A tyrosine on a strand, flanked by a lysine and a leucine, marks this site on GABA type A receptor-associated protein, where hydrophobic patches lie among positive charges.

Target sequence: MKFLYKEEHPFEKRRSEGEKIRKKYPDRVPVIVEKAPKARIGDLDKKKYLVPSDLTVGQFYFLIRKRIHLRAEDALFFFVNNVIPPTSATMGQLYQEHHEEDFFLYIAYSDESVYGI

The starting design is an 82-residue minibinder: MRIINLTVRPKDKEGEKLSEEERDKLLEKIMKVVEKYKKKLGDSVKAVVLLIDEEFPNHYEAALILDDDEEDGEIEVDVLLN

Predicted starting complex, target first:
Amino acid sequence: MKFLYKEEHPFEKRRSEGEKIRKKYPDRVPVIVEKAPKARIGDLDKKKYLVPSDLTVGQFYFLIRKRIHLRAEDALFFFVNNVIPPTSATMGQLYQEHHEEDFFLYIAYSDESVYGI
Amino acid sequence: MRIINLTVRPKDKEGEKLSEEERDKLLEKIMKVVEKYKKKLGDSVKAVVLLIDEEFPNHYEAALILDDDEEDGEIEVDVLLN
């Protein structure tokens, strides 16, 4: 999956920041959230989040819905490594399984259940 | 479930670009403000998510996620640090 954050920030700077965050705030995980390509959905004004490890994907989902001002009937899907994560998983579990070598977890969101359409 | 959005910004350094060390200190102050609100709101606060602005690095937000029986909603609070 493609993220503007990676294009805008060199790997070494991302890795340095991610490692520092994990050391200083061990109960939190750093997350980058971006809109998937071609998605027809609202933009987020902030892409970098420090999320409690025990926050569920469902709770984070609720926060993101409110931040992009979705109506109750509007669809929203998360993608981590091209897979929709289960809502009962914790953000810590996603981070452990899917964080990148820069110590960040990357999540894309879309109005479609398939990434990039 | 409700969300309280705290926008926390320095009173005397609005719009200034901060060094990495200055940003780290600001984040620590923000965490202290968050703890004050958590104590005031008690056990209803289930989680706090910190939101970081890459374009305006001295503007942080904290989203307090409340698990109460109230209708869904958002509350905006603006906090100036002395």

All structures, and every verdict on how a mutation affects binding, come from computation rather than measurement.

Initially, the binder's second strand and the following loop pair with the backbone of target Leu50 and Lys48, while binder Val49 rests against target Tyr49, Val51 and Leu63. The binder's first helix meets target Lys20, Lys24 and Tyr25. Each mutant is built on and compared with the baseline, the best design so far.

Val48Glu with Asp53Phe scores below the baseline. The new strand glutamate forms a salt bridge with target Arg28, replacing a backbone hydrogen bond, while the loop phenylalanine touches target Lys46 without pairing with its charge. The new bridge apparently cannot repay those losses.

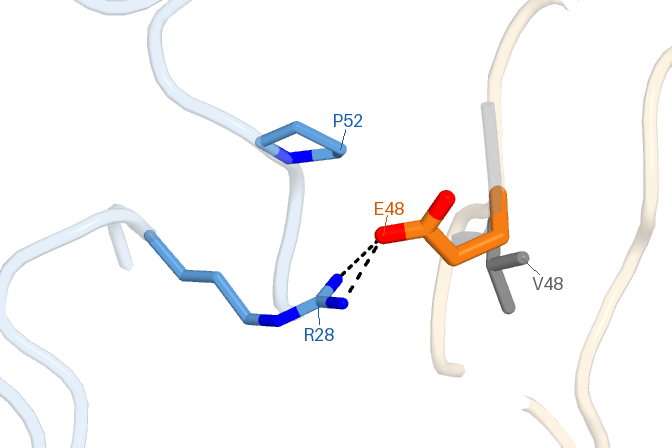
Val48Glu near target Arg28 and Pro52, with the old side chain gray, the new one orange and target residues blue. Each close-up shows one of several predicted models, with close polar atoms joined by dashes; a bond that most other predictions lack is treated as absent in the text.

With Met1Phe, Leu27Val, Val48Ile and Glu61Gln, predicted affinity falls. The first three keep their partners. On the binder's third strand, Gln61 exchanges salt bridges to target Lys46 and Arg67 for a hydrogen bond to the arginine, a possible cost that this combination cannot isolate.

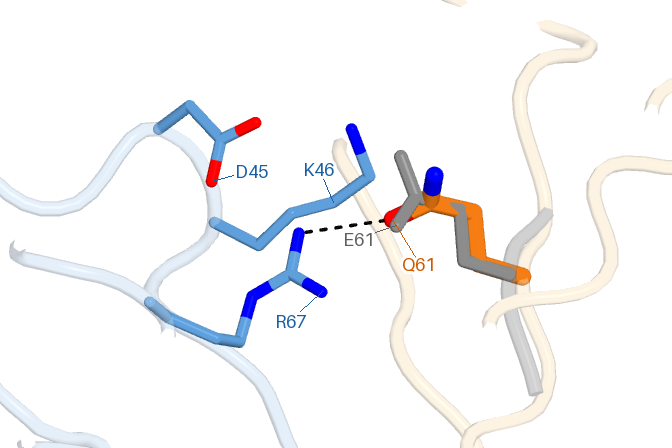
Glu61Gln with target Asp45, Lys46 and Arg67.

Leu51Arg plus Ile65Ser is expected to reduce affinity. The loop leucine lay against target Lys46, Tyr49 and Arg67; the arginine instead pairs with target Glu17, near the like charge of Lys48. The pose shifts and binder Val49 leaves target Tyr49 and Leu63, so lost hydrophobic packing may be responsible.

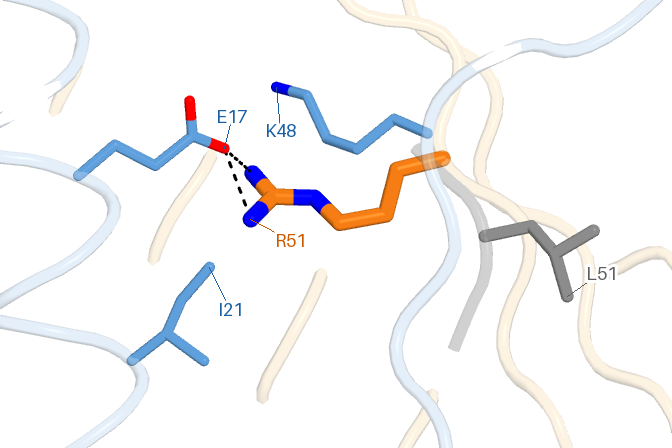
Leu51Arg near target Glu17, Ile21 and Lys48, with the old binder overlaid on the new pose.

Met31Tyr with Glu61Val is predicted to be harmless, and the baseline stays. The helix tyrosine reaches target Tyr25 and hydrogen-bonds to Arg28, which the methionine only grazed. The valine gives up the bridges to target Lys46 and Arg67 but removes a like charge near Asp45. Gains and losses may cancel.

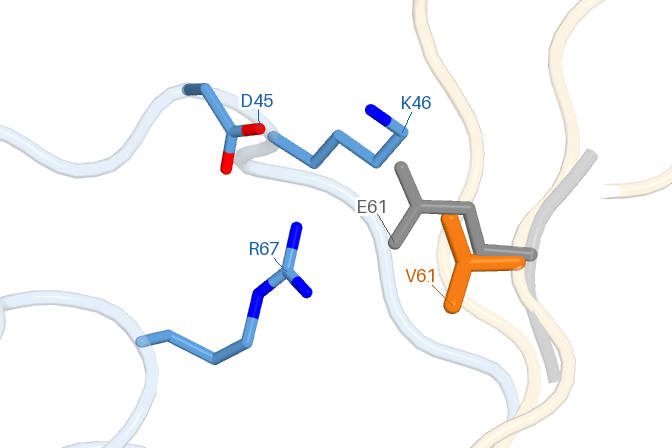
Glu61Val with target Asp45, Lys46 and Arg67.

The Leu51Gln and Asp53Trp mutant scores far below the baseline. Glutamine keeps the leucine's neighbours and adds a hydrogen bond to target Arg67. Tryptophan forfeits the bridge to target Lys46, and binder Ile52 comes away from target Leu50. A bulky ring in place of a small acid may disturb this loop.

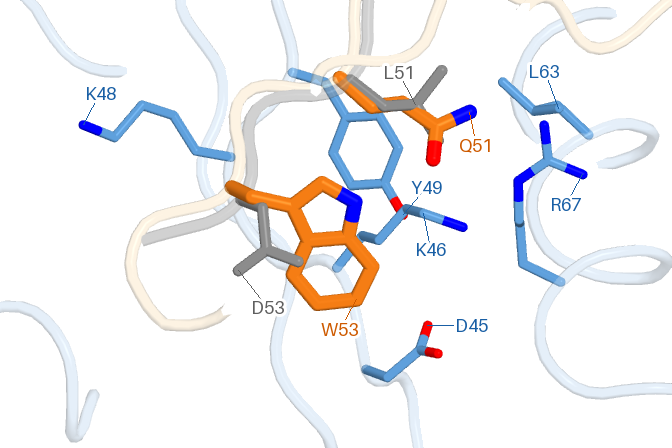
Leu51Gln and Asp53Trp among target Asp45, Lys46, Tyr49 and Arg67.

Together, Met1Ile, Glu20Pro, Asp53Asn and Glu74Gln are predicted to be harmful. Binder positions 1 and 74 keep their partners, but Pro20 loses the bridge to target Lys20 and Asn53 the one to target Lys46. Removing acids plausibly weakens attraction to this basic surface.

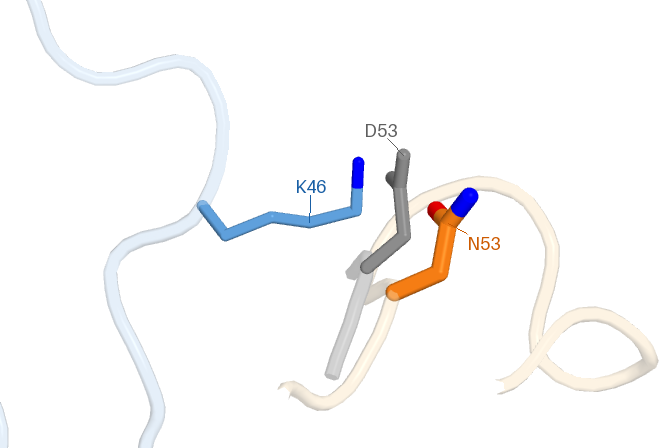
Asp53Asn beside target Lys46.

Leu50Gln with Ile65Val scores level with the baseline and is not kept. The glutamine preserves backbone pairing with target Leu50 and hydrogen-bonds to target Arg28, although the binder's helix loses contacts with target Lys20 and Tyr25. Strand pairing uses main-chain atoms, which may explain the tolerance.

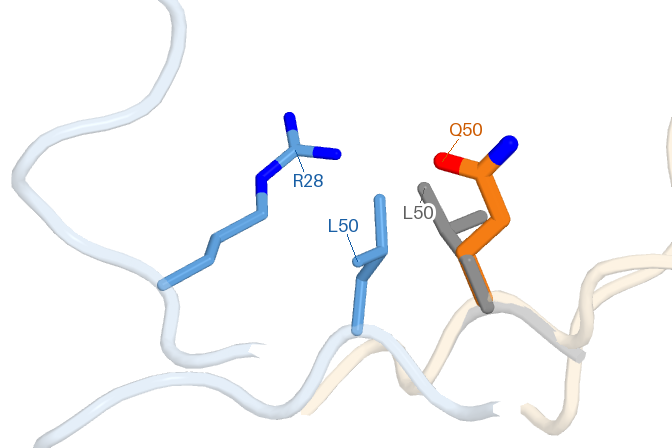
Leu50Gln with target Arg28 and Leu50.

Glu28Arg plus Ala63Lys is expected to give a much weaker binder. The helix loses its bridge to target Lys24, and the new lysine, still touching target Leu63, sits near target Arg67. Both mutations add positive charge facing a positive site, making repulsion a likely contributor.

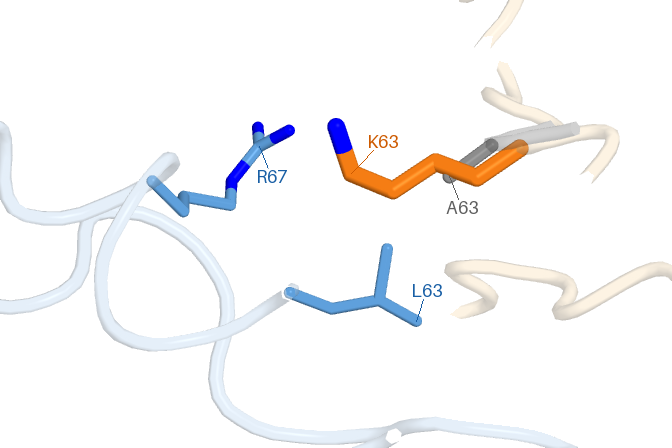
Ala63Lys beside target Leu63 and Arg67.

Val48Leu with Asp53Glu leaves predicted affinity about unchanged, so neither is retained. The backbone hydrogen bond to target Arg28 and the bridge to target Lys46 disappear, while binder Met31 settles against target Tyr25 and Arg28, perhaps compensating. That bridge, on its own, does not seem essential.

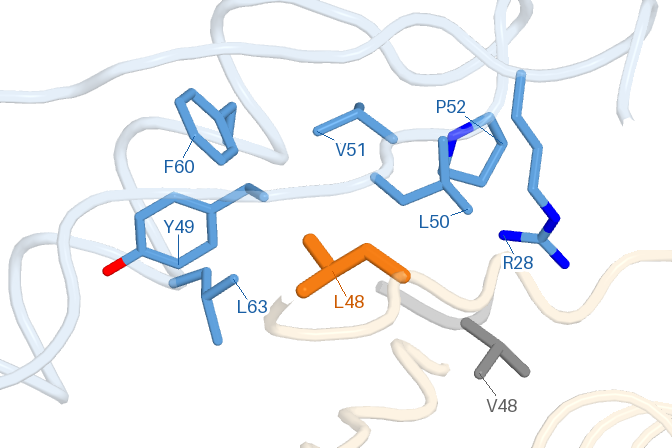
Val48Leu near target Arg28, Leu50 and Pro52.

With Asp24His, Glu28Gln, Val49Thr and Ile52Lys, predicted affinity falls sharply. The mutant cannot be placed reliably, so its contacts are unknown. The original acids paired with target Lys20 and Lys24, and the valine and isoleucine lay along the target's strand; losing both kinds of support may be too much.

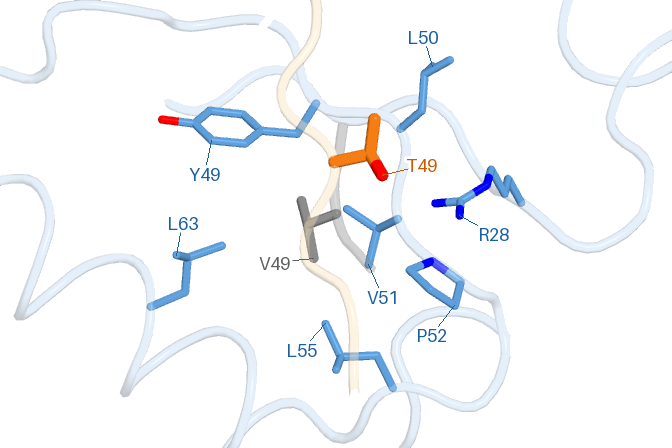
Val49Thr overlaid on the earlier pose, near target Tyr49, Val51 and Leu63.

Leu50His with His59Met scores above the baseline and replaces it. Binder position 50 leaves target Arg28 and Leu50 for Lys46, which binder position 59 only brushes before and after. The pose shifts: binder Val48 takes over from Val49 against target Tyr49, Val51 and Leu63, and binder Leu51 now pairs with the backbone of target Lys48. Binder Met31 also gains target Tyr25 and Arg28. The strand appears to have slid by one residue into a better-fitting register, though neither mutation is tested alone.

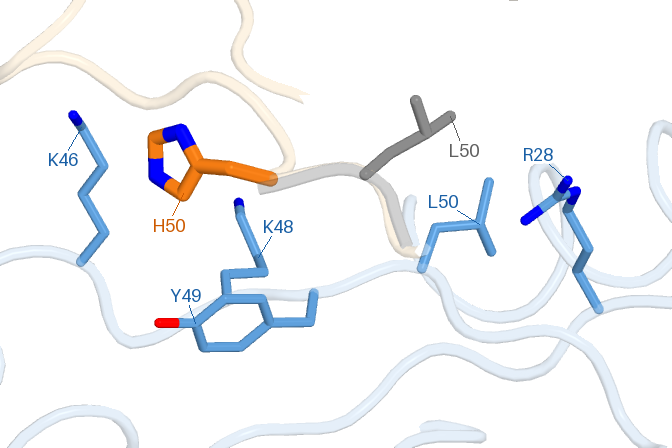
Leu50His among target Arg28, Lys46, Tyr49 and Leu50.

On this new baseline, Asn5Trp with Lys46Trp is expected to reduce affinity. Both rings find packing partners, but binder position 5 loses its hydrogen bond to target Arg67, and position 46 those to target Asp54 and Gln59. Binder Val49 returns to target Tyr49 and Leu63, suggesting a slip toward the old register.

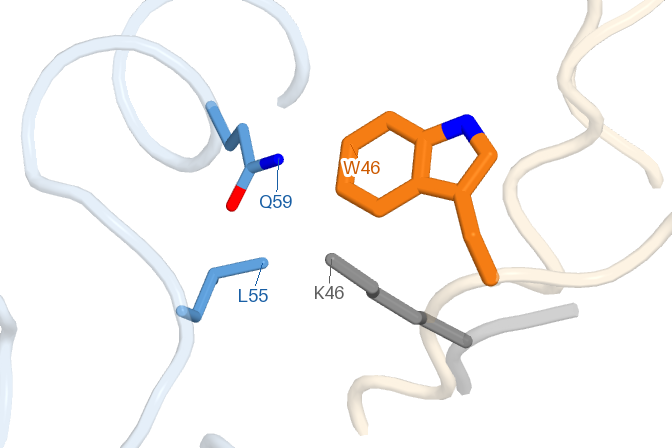
Lys46Trp near target Leu55 and Gln59, with the old binder overlaid on the new pose.

Arg2Lys plus Met31Ser is predicted to be very harmful. Binder Arg2 hardly reached the target, whereas Met31 covered target Tyr25 and Arg28, and serine holds neither. The pose shifts and other helix contacts with target Lys24 and Tyr25 vanish. Losing the long methionine is the likelier cause, though it is not isolated.

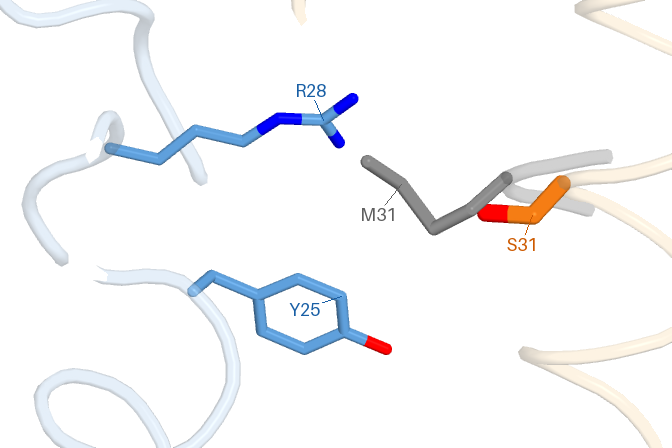
Met31Ser with target Tyr25 and Arg28.

The combination of Leu27Ala, Glu28Leu, Val48Ala and Leu51Thr scores below the baseline. The two helix positions release target Tyr25 and Lys24, binder Ala48 leaves the hydrophobic patch, and Thr51 loses backbone pairing with target Lys48. Binder His50 pairs with target Leu50, again resembling the starting register.

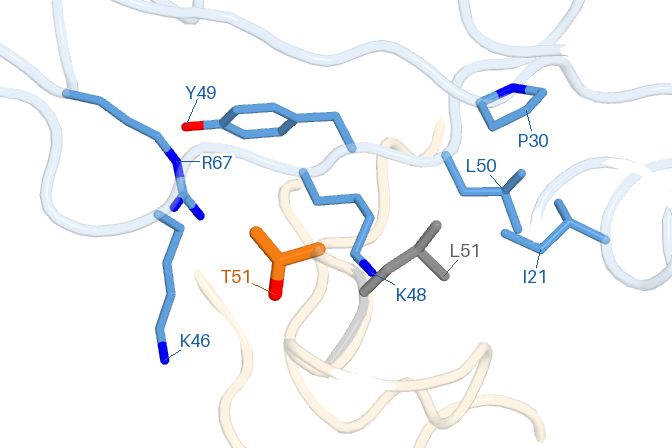
Leu51Thr among target Lys46, Lys48, Tyr49 and Leu50.

A mutant carrying Met1Val, Glu28Phe, Val48Tyr and Phe56Ile is expected to be a far weaker binder. Its Tyr48 lies against target Arg28, perhaps too large for the patch that valine occupied. As the pose shifts, binder position 28 loses its bridge to target Lys24, and position 56 its contact with target Lys46.

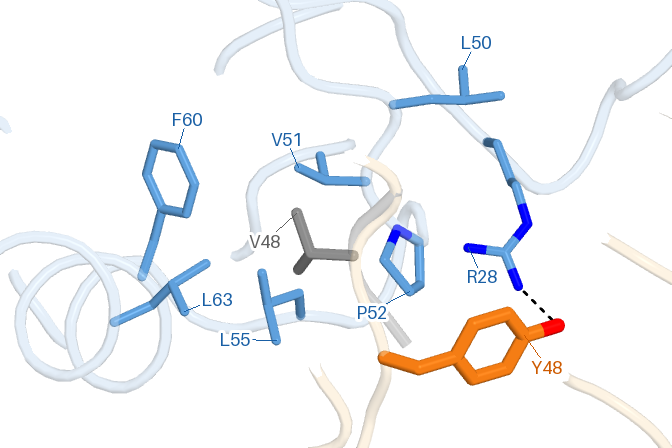
Val48Tyr near target Arg28, Val51 and Leu63.

Ile4Thr with Ile52Pro is predicted to be helpful, and both join the baseline. Neither position makes substantial target contact before or after, so direct contacts do not explain the gain. Proline may stiffen the loop. Elsewhere, binder Met1, Met31 and His50 gain target Gln59, Leu50 and Tyr49, respectively.

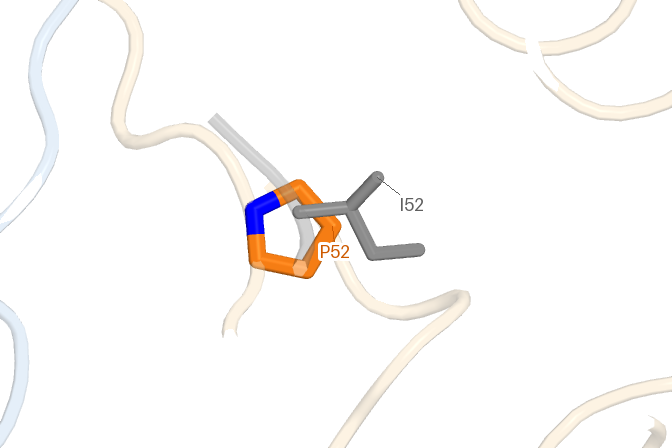
Ile52Pro, with no target residue close enough to draw.

With Lys11Val, Leu51Ala, Asp53Glu and Ala63Ser, predicted affinity rises, and all are kept. Binder Ala51 gives up target Leu50 but preserves backbone pairing with target Lys48. The glutamate reaches target Lys46, the serine stays against target Leu63, and the valine makes no lasting contact. Binder Glu61 and Asp72 gain bridges to target Arg67 and Lys66, so better charge pairing may contribute.

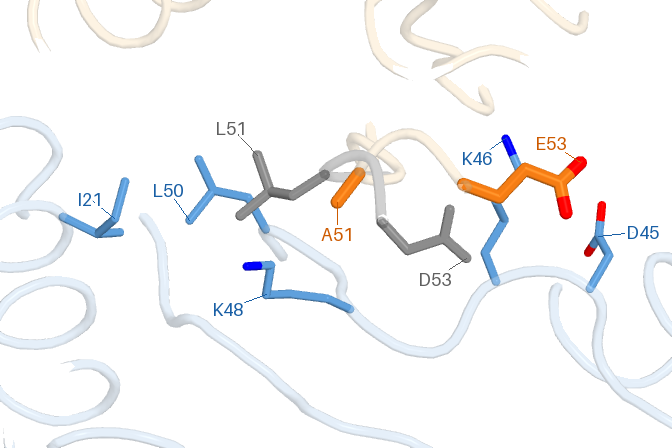
Leu51Ala and Asp53Glu near target Asp45, Lys46, Lys48 and Leu50.

This mutant is the best overall and scores far above the starting design, with a confidently predicted interface: MRITNLTVRPVDKEGEKLSEEERDKLLEKIMKVVEKYKKKLGDSVKAVVHAPEEEFPNMYEASLILDDDEEDGEIEVDVLLN

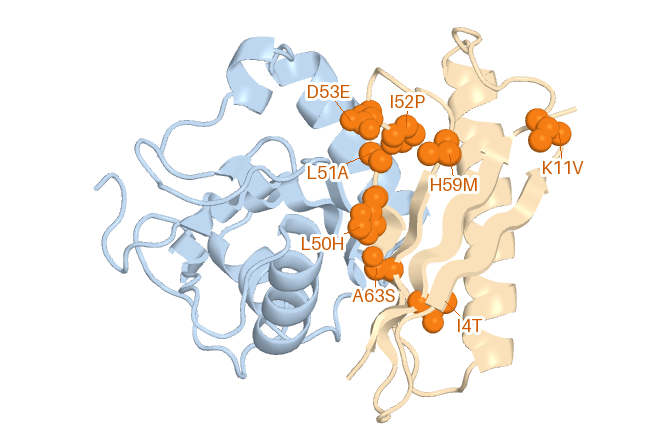
The final complex, with the target pale blue, the binder pale orange and side chains that differ from the start as orange spheres.

The predictions favor a binder strand paired with the backbone of target Leu50 and Lys48, here through binder Val49 and Ala51. In that register, a compact hydrophobic residue, binder Val48, meets target Tyr49, Val51 and Leu63, while binder His50 lies against target Lys46, Tyr49 and Arg67. Binder Lys46 supplies a hydrogen bond to the backbone of target Asp54.

Around the strand, they favor sizeable hydrophobic side chains at binder positions 27 and 31 over target Tyr25, and at 1 and 3 over target Phe62. Acids suit the basic rim: binder Glu20 and Asp24 for target Lys20, Glu28 for Lys24, Glu61 for Lys46 and Arg67, and Asp72 for Lys66.

Because mutations came in groups, the cautions are inferences. The predictions disfavor adding positive charge toward that rim, stripping several acids, shrinking binder Met31, and placing large aromatic rings at binder positions 46, 48 or 53.